The target is a GIY-YIG domain-containing protein from Bacillota.

Target sequence: MINNYKSSHVEKFKKLKAPEKDGFYTYILLCDDGSLYTGWTVNLAKRIDTHNSGSGAKYTSTRVPVDLVYYEEFDNRSEAMSREWHIKKMTREAKEQLITKL

Starting antibody Fv, numbered sequentially along each chain: VH: QVQLVQSGAEVKKPGASVKVSCKGSGYFSAEDEIHWVRQAPGQRLEWIGEIIIEDGVTYYNQKFKGRVTLTVDISASTAYMELSSLRSEDTAVYYCARAGSDEYSMYPISVWGQGTLVTVSS VL: DVVMTQSPLSLPVTPGEPASISCRSSQSLETSLGSFFLNWYLQKPGQSPQLLIYGGSDRYSGVPDRFSGSGSGTDFTLKISRVEAEDVGVYYCMQLLSLPYTFGQGTKVEIK

In silico complex, binder last:
């Protein structure tokens, strides 16, 4: 197994299937280096594919493949953007608790 | 950091069109937004509109509806603003500006081009 | 459109002294999550605008800590704790909550 260390880290977070419908989504990606990336979009499935092509964001372009580990849906753009802002200010520990809440 | 370099000053007659370019020093990311803002002499900054790189979705200030078109050429790392049916009151400096997400700076319109003077006179 | 009103419109200052600029919006800039979509820009003579403060109170990268933003709802303030000669120019507030995005009239800060 080429990436055994990364596999044990990835097992900490479950990979989610992205919604295919349009909406207003705030999301968290698990990057290949184990870092977490937060964004928002109107089409989450398309945005994930764009990240994995290397064109999604500067941060993720060198950290592919990425996996969806968290998302929330909102009624409008402003709420999704506001939630993204709030999540981006969280510590890593707080983000992990958000993702793994059972 | 992506820098933005705009095309040069333009002099136009009323009724003409102008197309201002805005070239990034590096690739635009899908989540980047390019905003266009103008400033007429002695007046406040005025938002014209924005284009989202990923899908080319545009939002326009309704004041300019029907006269402004925002586009992007991703392969050339260049955004464009075209303003048609020019009037003398369209005389202004036109700025492009980039808003991009990073880990701690969501959507600040933070990187600005140098500005392009468009003069509309008969 | 959300109307942004700045005061004062002209602010002569003595270097080393504090300065304060007010910005009021015609409607609340607060989201349901408690965020404020309000930015402050400085346009130095002959230059493009530069971002100082975003989110009402967060300093942009590289902005000196003598600049601070505060406020909530409809009323926001930019403070400069000790004005320096390089701080001259026109300061703008901008709301980014509701389309079209709008700017205040500007506050011209100059050395007296």

All structures and binding effects described here are computed, not measured.

## Step 1

Leucine in place of heavy-chain Tyr107, with valine and phenylalanine in place of light-chain Phe37 and Tyr101, is expected to hurt binding. Tyr107 hydrogen-bonds to target Trp40, and both it and Phe37 lie against target Met81. Smaller side chains may cover this patch poorly, but the variant cannot be placed reliably on the target. The starting design stays.

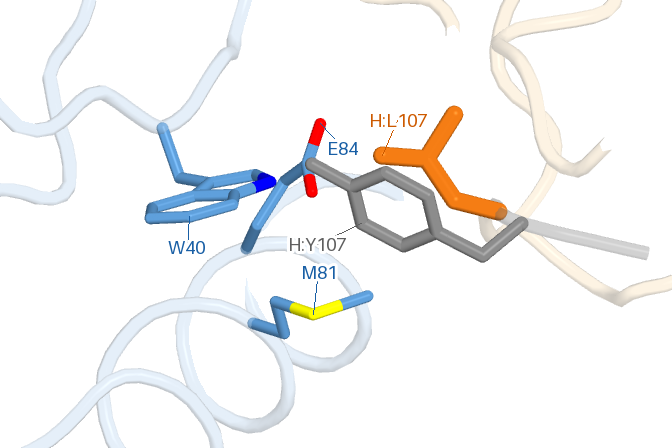
Leucine (orange) in place of heavy-chain Tyr107 (gray), with target Trp40, Met81 and Glu84 (blue). Throughout, dashed lines are the polar contacts of just the one model drawn; a bond that most other predictions lack is treated as absent in the text.

## Step 2

Leucine and serine in place of heavy-chain Ser29 and Ala30, with tyrosine in place of light-chain Phe37, give a predicted loss and are dropped. The original heavy-chain pair meets the target loop from Ser55 to Lys58, while Phe37 touches target Met81 and Ser82. The new arrangement is too uncertain to reveal a cause.

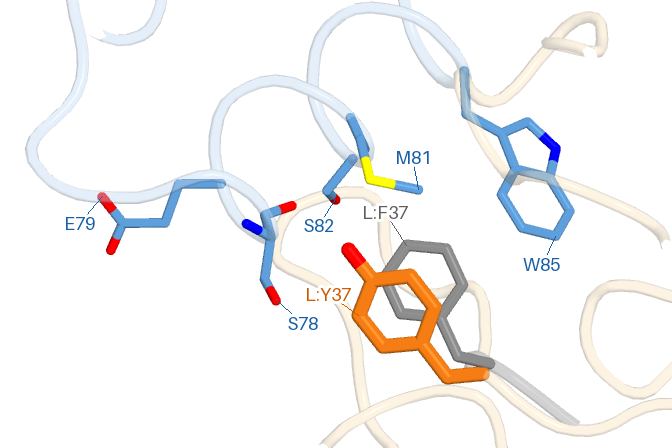
Tyrosine in place of light-chain Phe37, overlaid on the earlier pose, with target Met81 and Ser82.

## Step 3

Aspartate and asparagine in place of heavy-chain Ala30 and Asp102 are predicted to diminish binding, so neither is kept. Ala30 sits against target Gly56 and shares a backbone hydrogen bond with target Ser55; Asp102 has no stable contact. That close approach may not suit a charged group, though no dependable model of the variant confirms this.

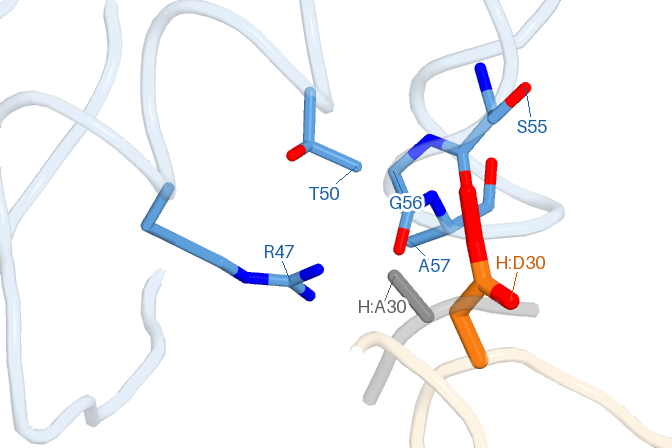
Aspartate in place of heavy-chain Ala30, with target Arg47, Ser55 and Gly56.

## Step 4

Tyrosine in place of heavy-chain Ala30 and aspartate in place of light-chain Leu33 bring a predicted loss and are discarded. Tyrosine might crowd target Gly56, and aspartate might forfeit leucine's packing against target Ser82 and Arg83. Both ideas are conjecture, as the variant's position is unresolved.

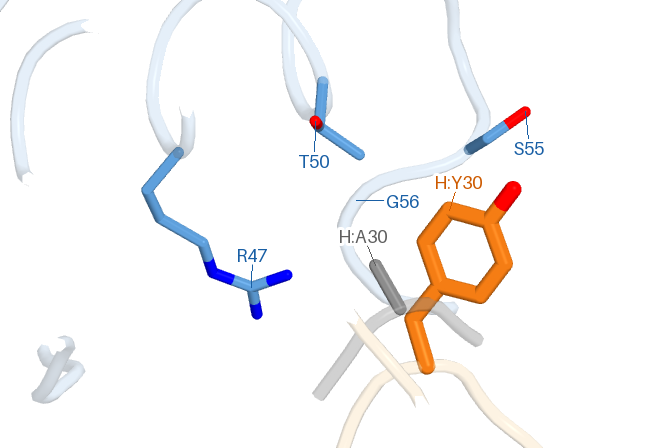
Tyrosine in place of heavy-chain Ala30, with target Ser55 and Gly56.

## Step 5

Tryptophan and tyrosine in place of heavy-chain Asp55 and Met106, with histidine in place of light-chain Thr31, are expected to hurt. Originally, Asp55 grazes target Val42 and Lys46, Met106 rests on target Trp85, and Thr31 hydrogen-bonds to target Ser82. The added bulk may fit badly, but the new contacts are unknown. The starting design remains the best design so far.

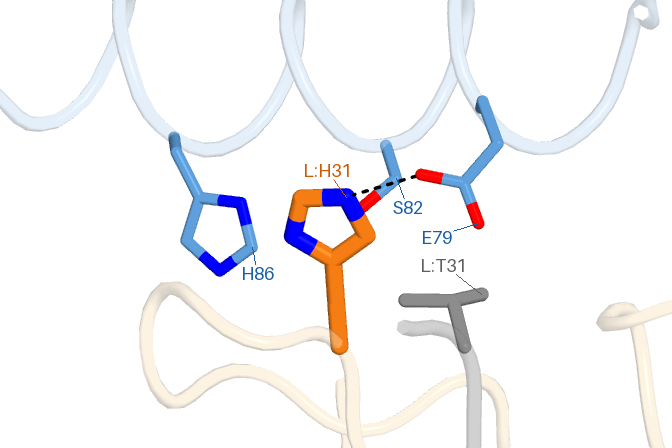
Histidine in place of light-chain Thr31, with target Glu79, Ser82 and His86.

## Step 6

Phenylalanine in place of light-chain Leu33 is predicted to boost binding and is carried forward. This CDR-L1 position keeps its contacts with target Ser82 and Arg83 and now also reaches Phe74 and His86. The broad ring probably fills the surface beside the target helix more fully. Elsewhere, light-chain Tyr101 gains a hydrogen bond to target Arg77.

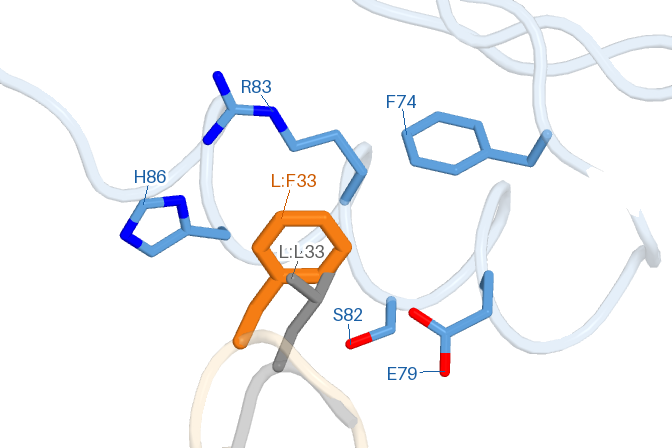
Phenylalanine in place of light-chain Leu33, with target Phe74, Ser82, Arg83 and His86.

## Step 7

Glutamine, leucine and aspartate in place of heavy-chain Glu33, Ile52 and Tyr104 yield a predicted gain, and all are kept. Their own contacts are faint and explain little. Position 33, by now only brushing target Trp40, adds Arg77 and Met81; position 52 comes within reach of target Trp40 and Val42; and position 104 trades target Lys88 for Trp85. The benefit may be indirect, since heavy-chain Asp55 now packs against target Val42 and forms a salt bridge with Lys46.

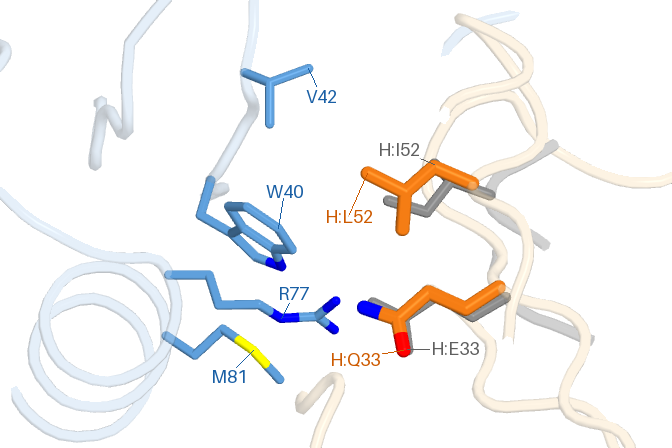
Glutamine and leucine in place of heavy-chain Glu33 and Ile52, with target Trp40, Val42, Arg77 and Met81.

## Step 8

Proline, asparagine and arginine in place of heavy-chain Ala30, Glu31 and Asp55 are expected to hurt and are set aside. Position 30 loses its backbone hydrogen bonds. Position 31 gives up hydrogen bonds to target Tyr27 and Tyr37 and a salt bridge to Arg47. The new arginine pairs with target Asp22 but puts positive charge beside target Lys46. This basic patch seems to prefer acidic partners, although the three effects cannot be separated.

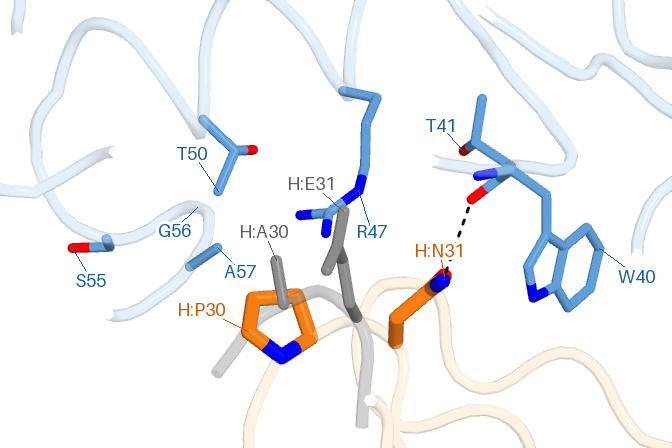
Proline and asparagine in place of heavy-chain Ala30 and Glu31, with target Arg47, Thr50, Ser55 and Gly56.

## Step 9

Glutamate and threonine in place of heavy-chain Asp55 and Met106 are expected to help, and both join the best design so far. One methylene longer than aspartate, Glu55 still touches target Val42, hydrogen-bonds to Thr41 and moves its salt bridge from Lys46 to Arg47. Position 106 shifts from target Met81, its latest partner, to Trp85. These contacts may outweigh two lost links, from heavy-chain Glu31 to target Arg47 and from light-chain Ser35 to target Ser82.

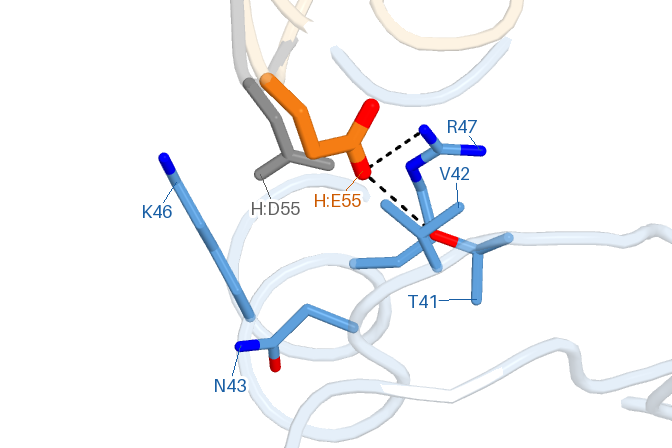
Glutamate in place of heavy-chain Asp55, with target Thr41, Val42, Lys46 and Arg47.

## Step 10

With aspartate and leucine in place of heavy-chain Glu54 and Thr106, and phenylalanine in place of light-chain Leu97, the result is a predicted gain. All three are retained. Asp54, in CDR-H2, keeps the hydrogen bond to target Thr50 and forms salt bridges with both Lys46 and Arg47, where glutamate paired only with Arg47. Leu106 stays on target Trp85, and Phe97 adds packing to an existing backbone hydrogen bond with target Ser78. Heavy-chain Leu52 and Val57 also settle against target Val42, so a snugger CDR-H2 may contribute.

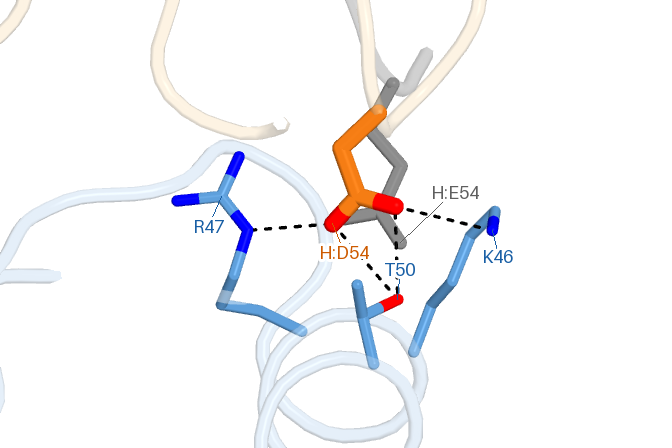
Aspartate in place of heavy-chain Glu54, with target Lys46, Arg47 and Thr50.

## Step 11

Tyrosine and threonine in place of heavy-chain Ser105 and Tyr107 are predicted to diminish binding and are not adopted. In CDR-H3, Tyr107 spans target Trp40, Met81 and Glu84, hydrogen-bonding to the last, whereas threonine makes no lasting contact. Position 105 merely swaps a glancing touch on target Trp85 for one on Lys88, which is unlikely to compensate.

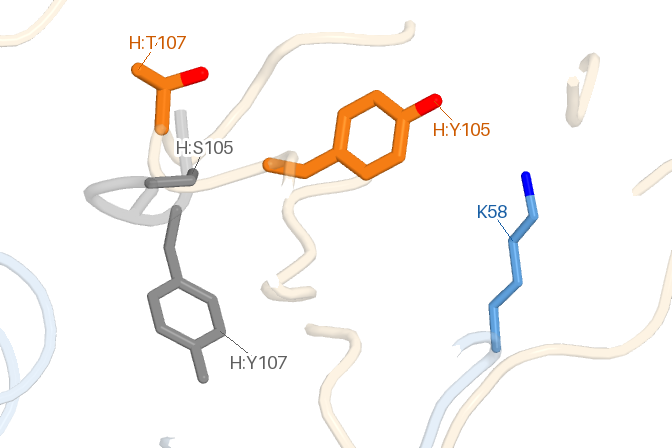
Tyrosine and threonine in place of heavy-chain Ser105 and Tyr107, with the old binder overlaid on the new pose and target Lys58 drawn.

## Step 12

Leucine in place of light-chain Ser35 leaves predicted binding about the same, so serine stays. Leucine exchanges a hydrogen bond to target Ser82 for packing there and keeps the contact with target Trp85, apparently an even trade.

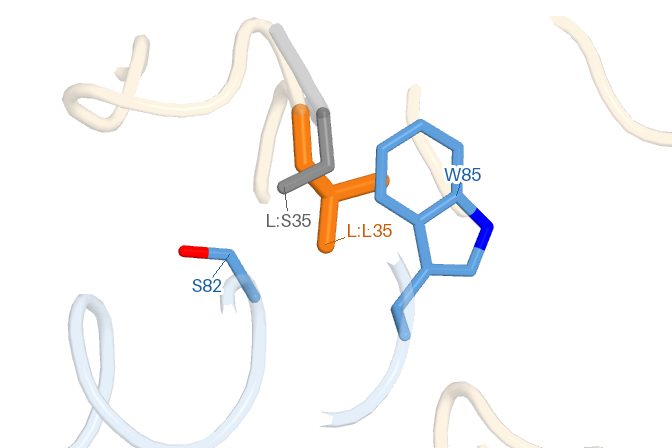
Leucine in place of light-chain Ser35, with target Ser82 and Trp85.

## Step 13

Glutamate, aspartate and tyrosine in place of heavy-chain Asp54, Glu55 and Glu103 produce a large predicted loss and are rejected. Position 54 loses its salt bridge to target Lys46, and position 55 keeps only its packing on target Val42. Position 103, formerly skimming target Lys88, now meets Tyr37 and Tyr59. Swapping the two acids preserves their combined charge, so the lost bonds suggest that placement matters, though the tyrosine may share responsibility.

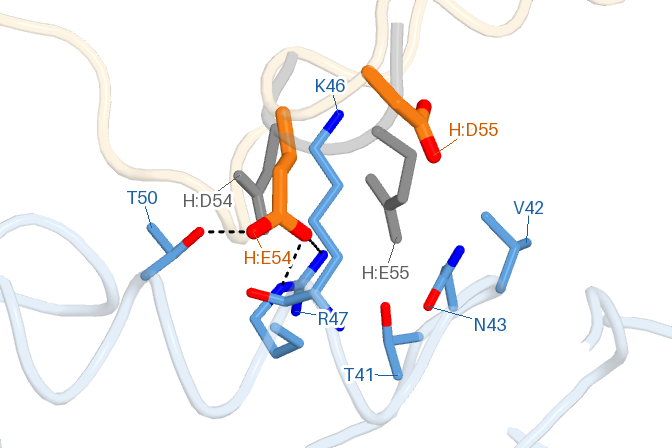
Glutamate and aspartate in place of heavy-chain Asp54 and Glu55, with target Val42, Lys46, Arg47 and Thr50.

## Step 14

Aspartate in place of heavy-chain Glu55, on its own, is expected to hurt, and glutamate stays. The shorter side chain still touches target Val42 but loses the hydrogen bonds to Thr41 and the Val42 backbone, along with the salt bridge to Arg47. Heavy-chain Asp54 also loses its bridge to target Lys46. With charge unchanged, reach is the likely explanation.

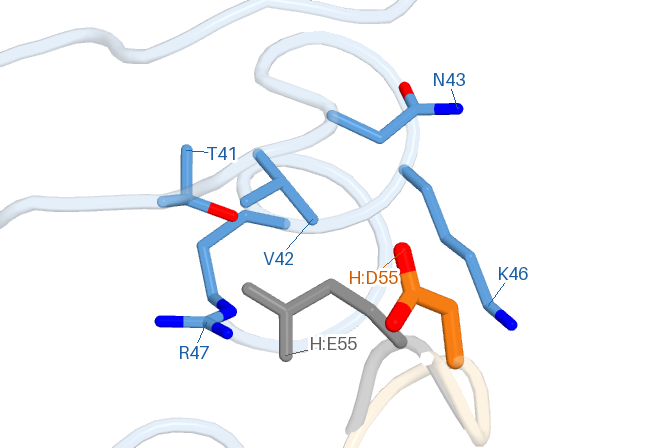
Aspartate in place of heavy-chain Glu55, with target Thr41, Val42, Lys46 and Arg47.

## Step 15

Glutamate in place of heavy-chain Asp54, with leucine and aspartate in place of light-chain Phe33 and Ser35, is predicted to diminish binding sharply. None is kept. Glu54 lacks the bonds to target Lys46, and Leu33 no longer reaches target Phe74 or Ser82. Asp35 adds a hydrogen bond to target His86, seemingly too little to offset losses in two separate patches.

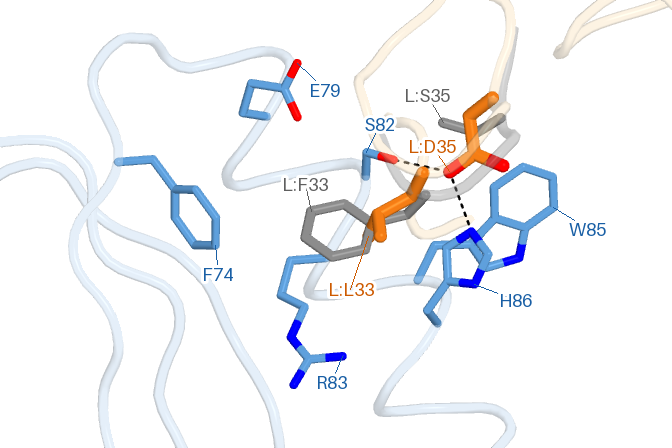
Leucine and aspartate in place of light-chain Phe33 and Ser35, with target Phe74, Ser82, Trp85 and His86.

## Step 16

Methionine in place of light-chain Ser35 is predicted to be roughly neutral, leaving the best design so far unchanged. Like leucine, it lies against target Ser82 and Trp85 without serine's hydrogen bond, suggesting that either interaction serves here.

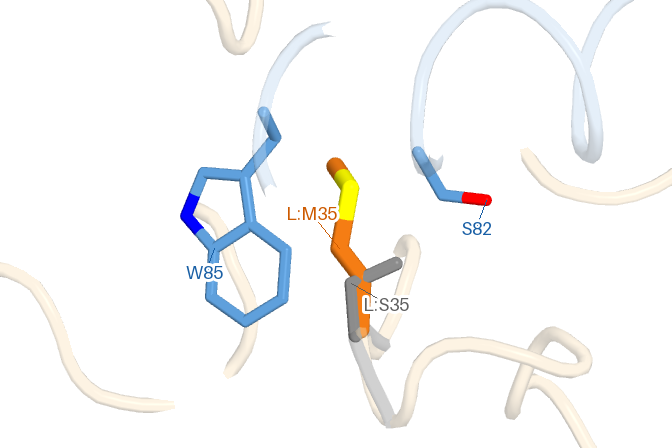
Methionine in place of light-chain Ser35, with target Ser82 and Trp85.

## What the predictions favor

The overall best design comes from step 10 and shows a large predicted gain over the start, with a confidently modelled interface. It carries heavy-chain Gln33, Leu52, Asp54, Glu55, Asp104 and Leu106, and light-chain Phe33 and Phe97.

Final sequence: VH: QVQLVQSGAEVKKPGASVKVSCKGSGYFSAEDQIHWVRQAPGQRLEWIGEILIDEGVTYYNQKFKGRVTLTVDISASTAYMELSSLRSEDTAVYYCARAGSDEDSLYPISVWGQGTLVTVSS VL: DVVMTQSPLSLPVTPGEPASISCRSSQSLETSFGSFFLNWYLQKPGQSPQLLIYGGSDRYSGVPDRFSGSGSGTDFTLKISRVEAEDVGVYYCMQLFSLPYTFGQGTKVEIK

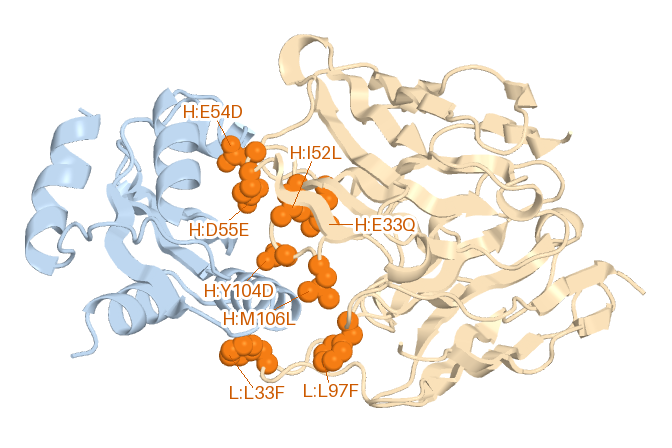
The whole final complex, with the target pale blue, the binder pale orange and side chains that differ from the start as orange spheres.

Opposite target Lys46 and Arg47, the predictions favor acids of particular lengths: glutamate at heavy-chain 55 and probably aspartate at 54, which changes only alongside other substitutions. Heavy-chain Leu52 and Val57 supply nonpolar packing on target Val42.

Along the target helix from Arg77 to His86, they favor aromatic rings, most clearly phenylalanine at light-chain 33 and probably tyrosine at heavy-chain 107. Light-chain 35 is more permissive, accepting serine, leucine or methionine.

On the less direct evidence of combined substitutions, the predictions also favor keeping heavy-chain Ala30 and Glu31, avoiding positive charge beside target Lys46, and not shrinking the ring that covers target Trp40 and Met81.